Researcher: The target is ribosome hibernation promoting factor from Hippea: MKITISAKNTELTPAIKGYVEKKIGRLQRKIDGATTADVVLSVEKYRHIADVKLNIEGEIIKATESSKDMYSSIDLVYEVLEKQIEKMKDKLYKSKRRASQAEQYQYEAGEREPVVVEEEFIPKPLTVEEAIMKLNEEDKHFVVFNNSENGKVCVIYKKKNGDYGYIVTR

The starting design is an 81-residue minibinder: MSSYRERANEMLEKAREAAGENGEEAQELVEAYEKILELTDDGEMLKEAIEYAYYYYESPSPDSRQIAKSLLEELAEKIDQ

Co-folded model of the target and the binder:
Amino acid sequence: MKITISAKNTELTPAIKGYVEKKIGRLQRKIDGATTADVVLSVEKYRHIADVKLNIEGEIIKATESSKDMYSSIDLVYEVLEKQIEKMKDKLYKSKRRASQAEQYQYEAGEREPVVVEEEFIPKPLTVEEAIMKLNEEDKHFVVFNNSENGKVCVIYKKKNGDYGYIVTR
Amino acid sequence: MSSYRERANEMLEKAREAAGENGEEAQELVEAYEKILELTDDGEMLKEAIEYAYYYYESPSPDSRQIAKSLLEELAEKIDQ
């Protein structure tokens, strides 16, 4: 992957440059084909902005993320790009599945075998209030989090009556 | 000059304390960091080392921590040559 990095209203330090190159470069593991990445890092007031444009043999994928820290913004933009790359691949997979219509039909007819999908757990501690905000913001069934108050893994979920259920482990 | 050295030593103390809880990976980070502090007094190199060590402990994900550690180890190898 060829990575071009520029900076606006901020210094492009060796540390940030090295981090961008390694973190964004990891996207190549998910991409089959010649890829270039144009990275623009900027600061507006207290917002650190990472803007990335991928060119994958003519296909353009773009993402922009901001936070209070440039490393975190680079991590966030990586996650968005990773998801966009997976959606691009999934689109191709679904096109092939529709050509193999029997398998797609069986899935919708109701006897789909469940699979175990491993999901990443966010290790950064959250308060219960922050976990509730994530639950509502991301429209999730539940949120598993490290509770900053008690240091334990907890689960927050929405009950049918609109209240929140709260589970404390161990 | 002495400011960067002082901050680097402060970061080293924090890294050693955390390494007692985080096992082999954190100990390897401390070793690379100690090597840098031993081999150079260059303020820019000390700033770089401080940033990698700092983000290792602030990072929300194992992947990001591994990247920060790798960069610190590469810096230590570069200085050693």

How does it sit?

Modeller: Every structure and binding outcome here is computed rather than measured. On binder helix 3, Glu48, Glu51 and Tyr52 surround target Ala15, while Tyr55 lies against target Tyr19 and Tyr71. On helix 4, Ile67 and Leu71 cover target Tyr19 and Lys22, Ser64 supplies hydrogen bonds, and Asp63 and Glu74 form salt bridges to the target's basic patch of Lys22, Lys23 and Arg26.

Researcher: What do the binder swaps Ile67→Val and Ser70→Glu do?

Modeller: Predicted binding is stronger, making this the baseline. Val67 keeps isoleucine's contacts. Ser70 only grazes target Lys22, whereas Glu70 rests against it and forms salt bridges with it and Arg26. Charge pairing plausibly helps, though neither swap is tested alone.

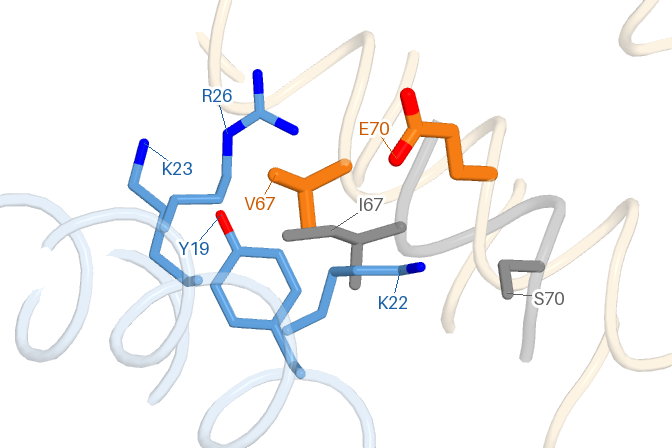
Ile67→Val and Ser70→Glu, old side chains gray and new orange, with target Tyr19, Lys22, Lys23 and Arg26 in blue. Here and below, any dashes link polar atoms that lie close in one sampled model; the description keeps to bonds found in a majority of the models.

Researcher: And Asn22→Ser with Glu58→Ile?

Modeller: Predicted affinity is essentially unchanged, so the baseline stays. Neither position touches the target consistently, before or after. Binder Tyr55 gains a hydrogen bond to the backbone of target Tyr71, without evident benefit.

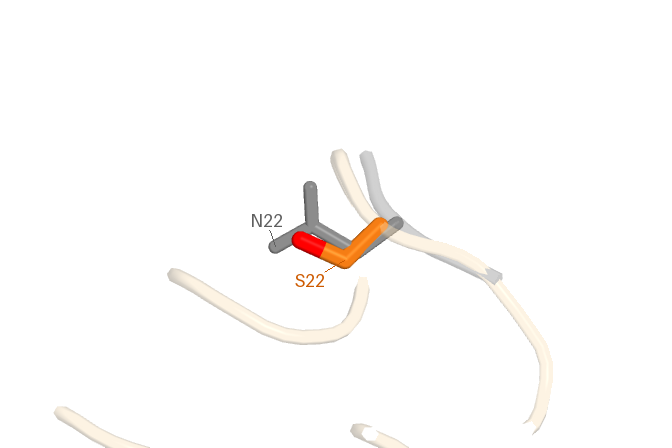
Asn22→Ser, with the old binder overlaid on the new pose and no target residue close enough to draw.

Researcher: What about Glu48→Gln with Tyr57→Leu?

Modeller: By the model, this design is more likely to bind, and both swaps carry forward. Gln48 touches target Pro14 and Ala15 just as glutamate does, and position 57 has no lasting contact either way. Elsewhere, binder Glu44 now meets target Pro14, and binder Tyr52 hydrogen-bonds to the backbone of target Ala15. Helix 3 may settle better, through either swap or both.

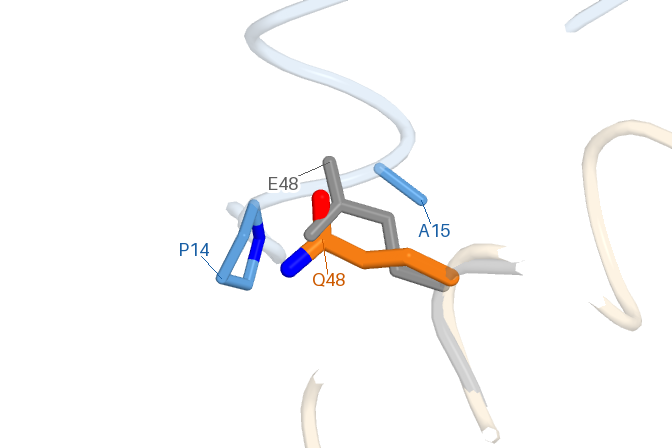
Glu48→Gln beside target Pro14 and Ala15.

Researcher: How does Glu74→Trp fare?

Modeller: Predicted binding is far weaker, and the baseline stands. Glu74 forms a salt bridge with target Lys22; with tryptophan, the binder cannot be placed reliably. The lost charge or added bulk could be responsible.

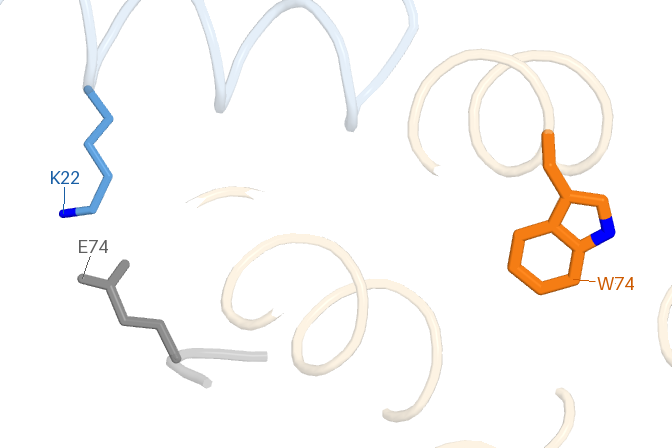
Glu74→Trp overlaid on the earlier pose, near target Lys22.

Researcher: And Leu71→Tyr in the binder?

Modeller: Predicted affinity is much lower. Leucine nestles against target Gly18, Tyr19 and Lys22, while the variant has no dependable placement. The surface over that glycine probably lacks room for a large ring.

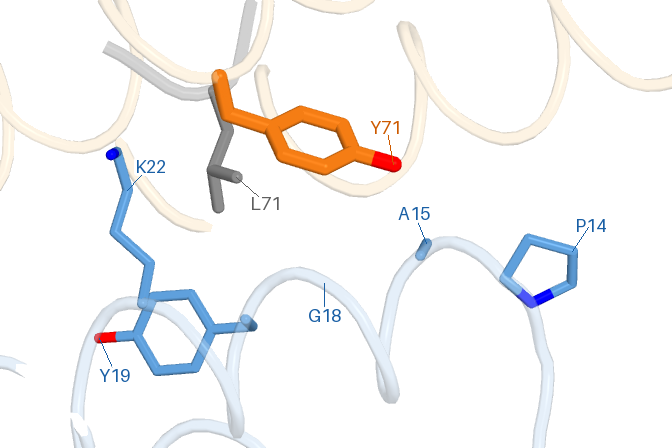
Leu71→Tyr on the earlier pose, with target Gly18, Tyr19 and Lys22.

Researcher: What happens with Gln48→Val and Ser59→Arg?

Modeller: The model makes this design far less likely to bind. Val48 keeps target Ala15 but loses Pro14. In a binder loop, Arg59 hydrogen-bonds to target Ser72, where serine only brushes Asp75. Binder Glu44 and Tyr55 lose their packing against target Pro14 and Asp75 respectively, and binder Ser64 loses its hydrogen bond to target Tyr19. These losses seem to outweigh the new bond.

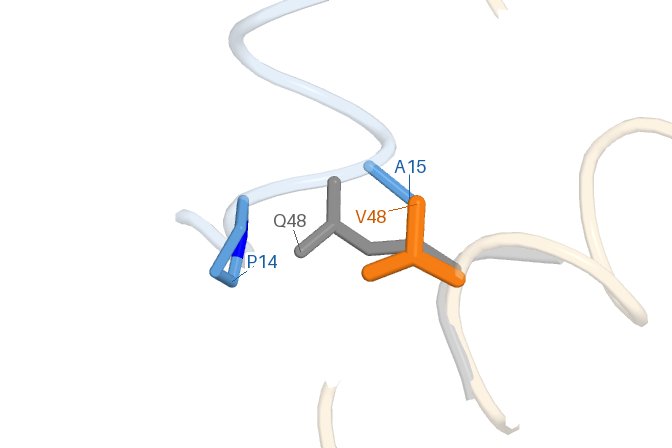
Gln48→Val beside target Pro14 and Ala15.

Researcher: And Gln48→Tyr with Glu51→Lys?

Modeller: Much weaker binding is predicted. In the baseline both positions touch target Ala15, and Glu51 hydrogen-bonds to target Tyr71. The new arrangement is uncertain. Lysine cannot accept a hydrogen bond as glutamate can, and the added ring may crowd target Pro14.

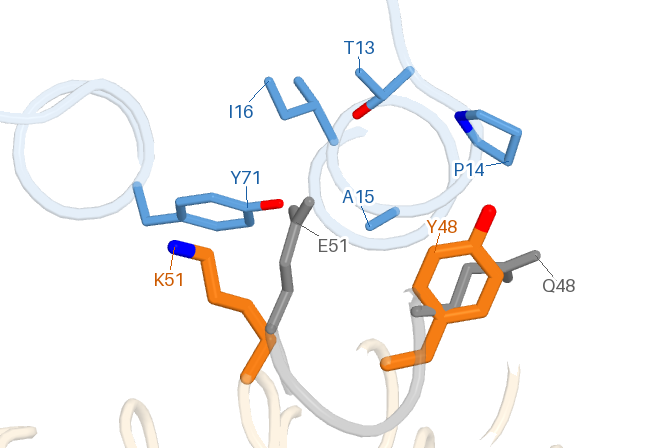
Gln48→Tyr and Glu51→Lys near target Pro14, Ala15 and Tyr71.

Researcher: What of Glu70→Lys with Leu71→Pro?

Modeller: Expected affinity is far lower, and no trustworthy complex emerges. Lysine puts positive charge where Glu70 pairs with target Lys22 and Arg26. Proline replaces the leucine covering target Gly18 and tends to break helices. Either might suffice.

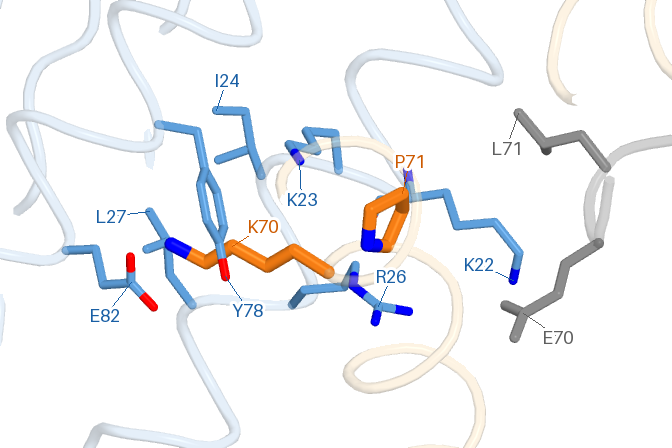
Glu70→Lys and Leu71→Pro on the earlier pose, near target Lys22, Lys23 and Arg26.

Researcher: How about Asp63→Glu with Val67→Ile?

Modeller: Predicted binding is much weaker. Asp63 forms salt bridges with target Lys23 and Arg26, but the longer Glu63 keeps only Arg26. Ile67 adds target Lys23 to valine's current contacts. The acid's reach may matter as well as its charge, although the paired swaps leave that unproven.

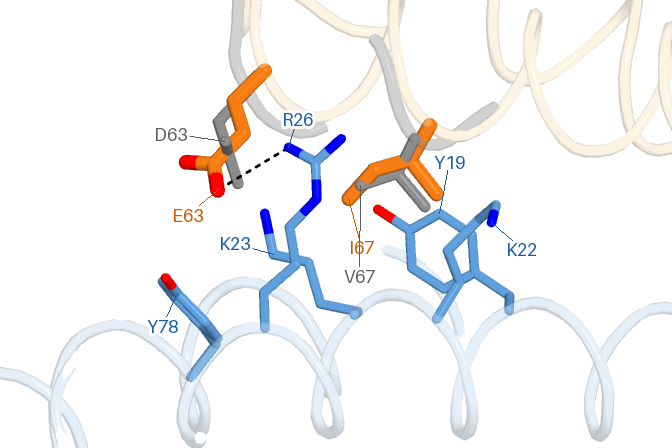
Asp63→Glu and Val67→Ile with target Tyr19, Lys22, Lys23 and Arg26.

Researcher: And Glu51→Ala alone?

Modeller: That design is much less likely to bind, by the model. Alanine scarcely reaches target Ala15 and Tyr71, giving up glutamate's packing and hydrogen bond. Binder Tyr52 also loses its bond to the target backbone, suggesting that Glu51 helps seat its neighbour.

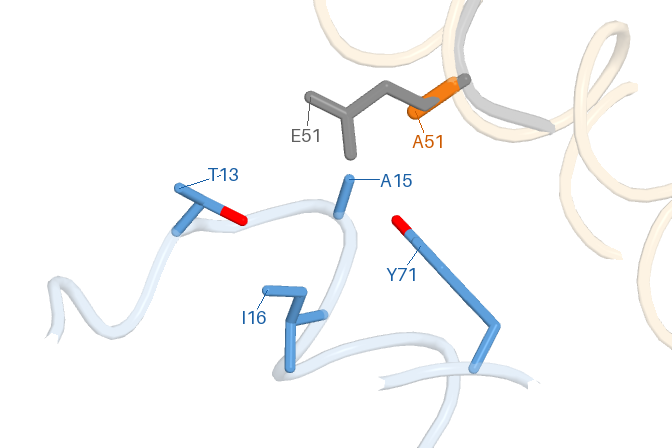
Glu51→Ala near target Ala15 and Tyr71.

Researcher: What do Tyr55→Leu and Leu71→Trp give?

Modeller: They give far lower predicted affinity, with the binder's position unresolved. Leucine cannot reproduce Tyr55's hydrogen bond to target Asp75, and tryptophan may overfill Leu71's space over target Gly18. Their effects cannot be separated.

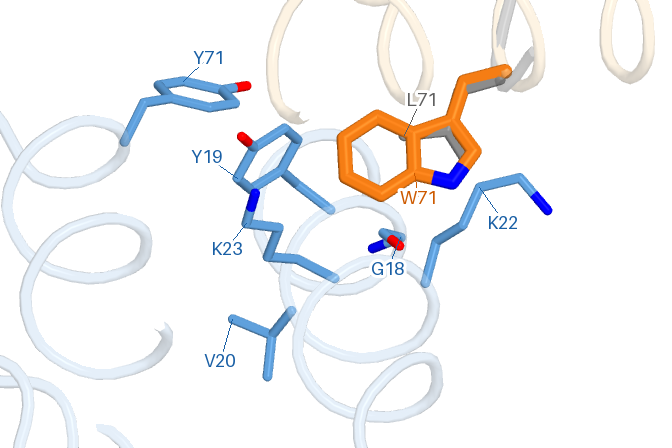
Leu71→Trp on the earlier pose, with target Gly18, Tyr19 and Lys22.

Researcher: And Tyr52→Trp?

Modeller: Predicted affinity is higher, and Trp52 joins the baseline. It keeps tyrosine's packing and backbone hydrogen bond at target Ala15 and also reaches target Tyr71. Binder Val67 regains contact with target Lys23. The broader ring probably covers more surface while still offering a hydrogen-bond donor.

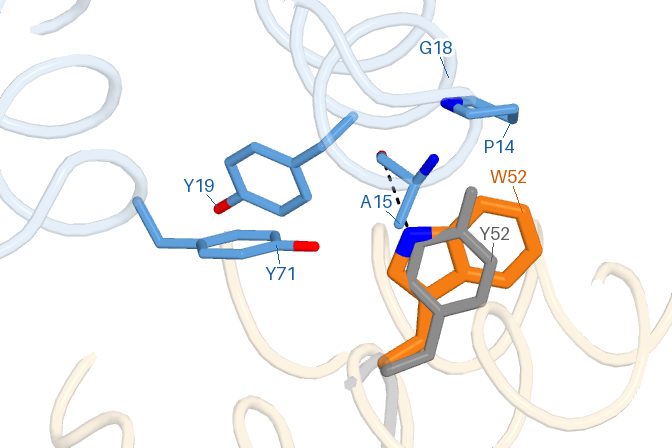
Tyr52→Trp beside target Ala15, Tyr19 and Tyr71.

Researcher: What about Val67→Ala with Glu70→Pro?

Modeller: Binding is predicted to be far weaker than the new baseline's, and the variant's contacts are unclear. Alanine offers less than valine to target Tyr19 and the basic patch, while proline removes Glu70's salt bridges and may distort helix 4.

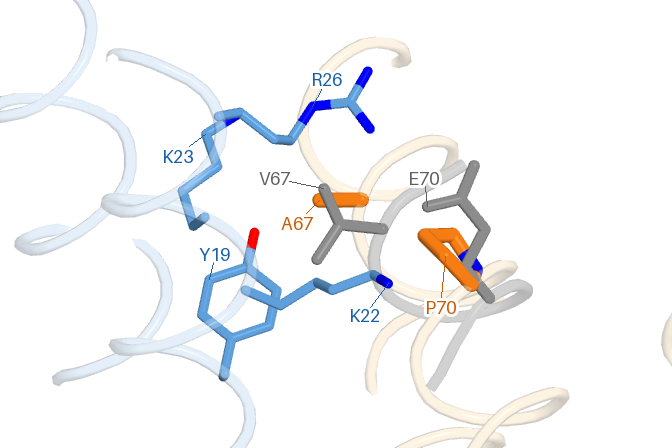
Val67→Ala and Glu70→Pro on the earlier pose, with target Tyr19, Lys22, Lys23 and Arg26.

Researcher: And Glu70→Phe by itself?

Modeller: The model finds binding far less likely and settles on no reliable arrangement. Phenylalanine cannot form glutamate's salt bridges with target Lys22 and Arg26, so this isolated swap supports the inference that an acid suits the position.

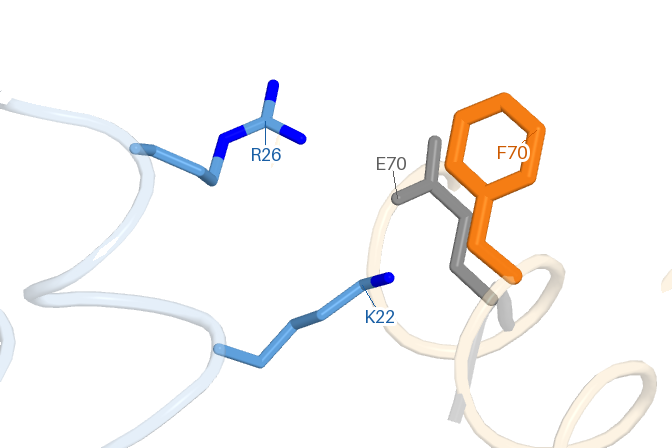
Glu70→Phe on the earlier pose, beside target Lys22 and Arg26.

Researcher: How do Glu44→Tyr and Asp63→Tyr fare?

Modeller: Modelled affinity is much lower, with no convincing fit. Glu44 ordinarily touches target Pro14, and Asp63 pairs with target Lys23 and Arg26. Losing those salt bridges is a plausible cause, as is bulk at either position.

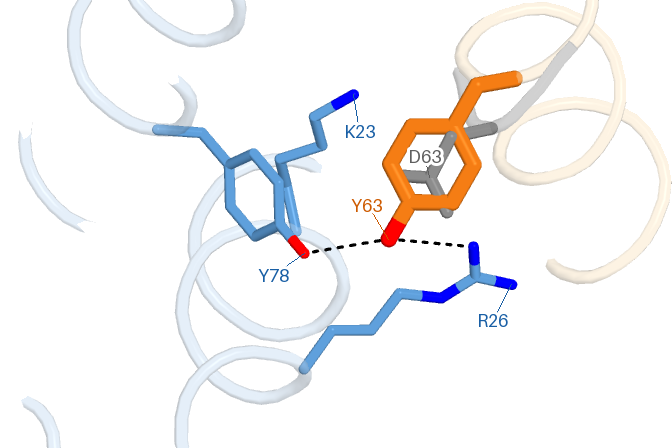
Asp63→Tyr near target Lys23, Arg26 and Tyr78.

Researcher: And Gln66→Trp with Leu71→Tyr?

Modeller: Predicted binding is far weaker, and the pose is doubtful. Gln66 only skims target Arg26, whereas Leu71 lies against target Gly18, Tyr19 and Lys22. Leu71→Tyr alone already fares very poorly, so this says little about Trp66.

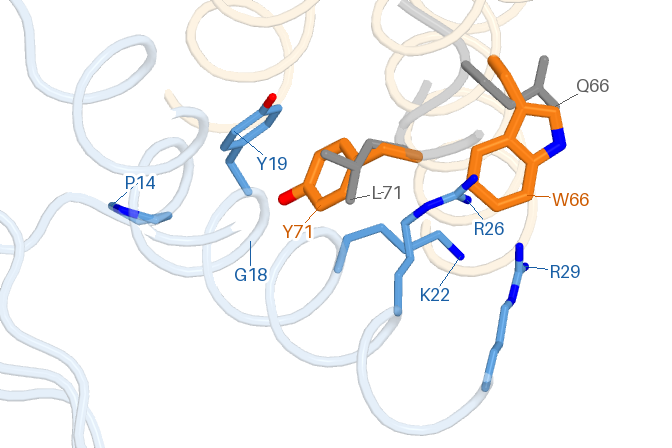
Gln66→Trp and Leu71→Tyr on the earlier pose, with target Gly18, Tyr19, Lys22 and Arg26.

Researcher: What about Glu44→Gln with Asp63→Asn?

Modeller: Computed affinity is far lower, and the new contacts cannot be trusted. Both swaps roughly preserve size while removing charge. That points toward Asp63's salt bridges with target Lys23 and Arg26, though a role for Glu44, beside target Pro14, remains possible.

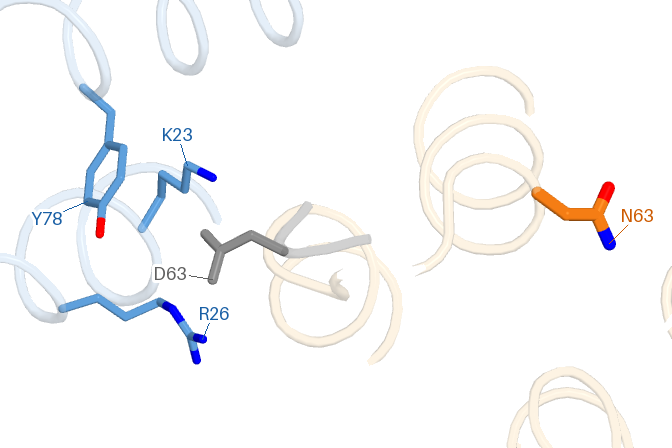
Asp63→Asn on the earlier pose, near target Lys23, Arg26 and Tyr78.

Researcher: Which design is best overall?

Modeller: The one carrying Ile67→Val, Ser70→Glu, Glu48→Gln, Tyr57→Leu and Tyr52→Trp. Its predicted binding is far stronger than the starting design's, with a confidently modelled interface.

Its sequence is: MSSYRERANEMLEKAREAAGENGEEAQELVEAYEKILELTDDGEMLKQAIEWAYYYLESPSPDSRQVAKELLEELAEKIDQ

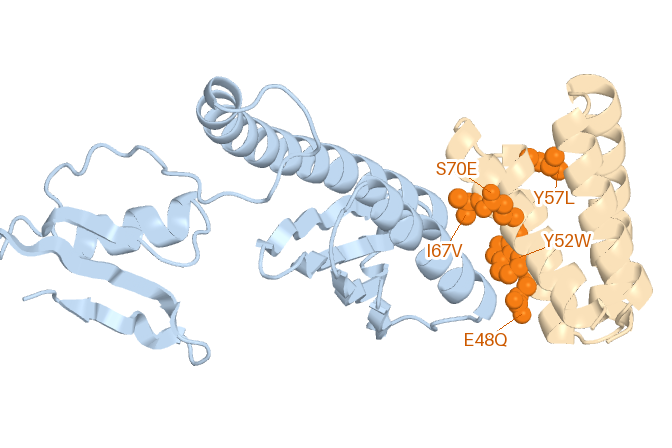
The final complex, target pale blue and binder pale orange, with side chains that differ from the start as orange spheres.

Researcher: So what does this target want from a binder?

Modeller: On binder helix 4, the predictions favor acids facing the basic patch: Asp63 for target Lys23 and Arg26, Glu70 for Lys22 and Arg26, and Glu74 for Lys22. Between these acids, Val67 and Leu71 provide compact nonpolar packing, and the small, polar Ser64 hydrogen-bonds to target Tyr19, Lys23 and Asp75, though it is never varied.

On helix 3, they favor side chains that combine packing with hydrogen bonding: Glu51 and Trp52 around target Ala15 and Tyr71, and Tyr55 reaching target Asp75. Binder Glu44 and Gln48 cover target Pro14.

They disfavor removing the helix 4 acids, shortening Glu51 to alanine, or replacing Leu71 with an aromatic ring. Prolines in helix 4 and a longer acid at binder position 63 also look unfavorable, although those appear only alongside other swaps.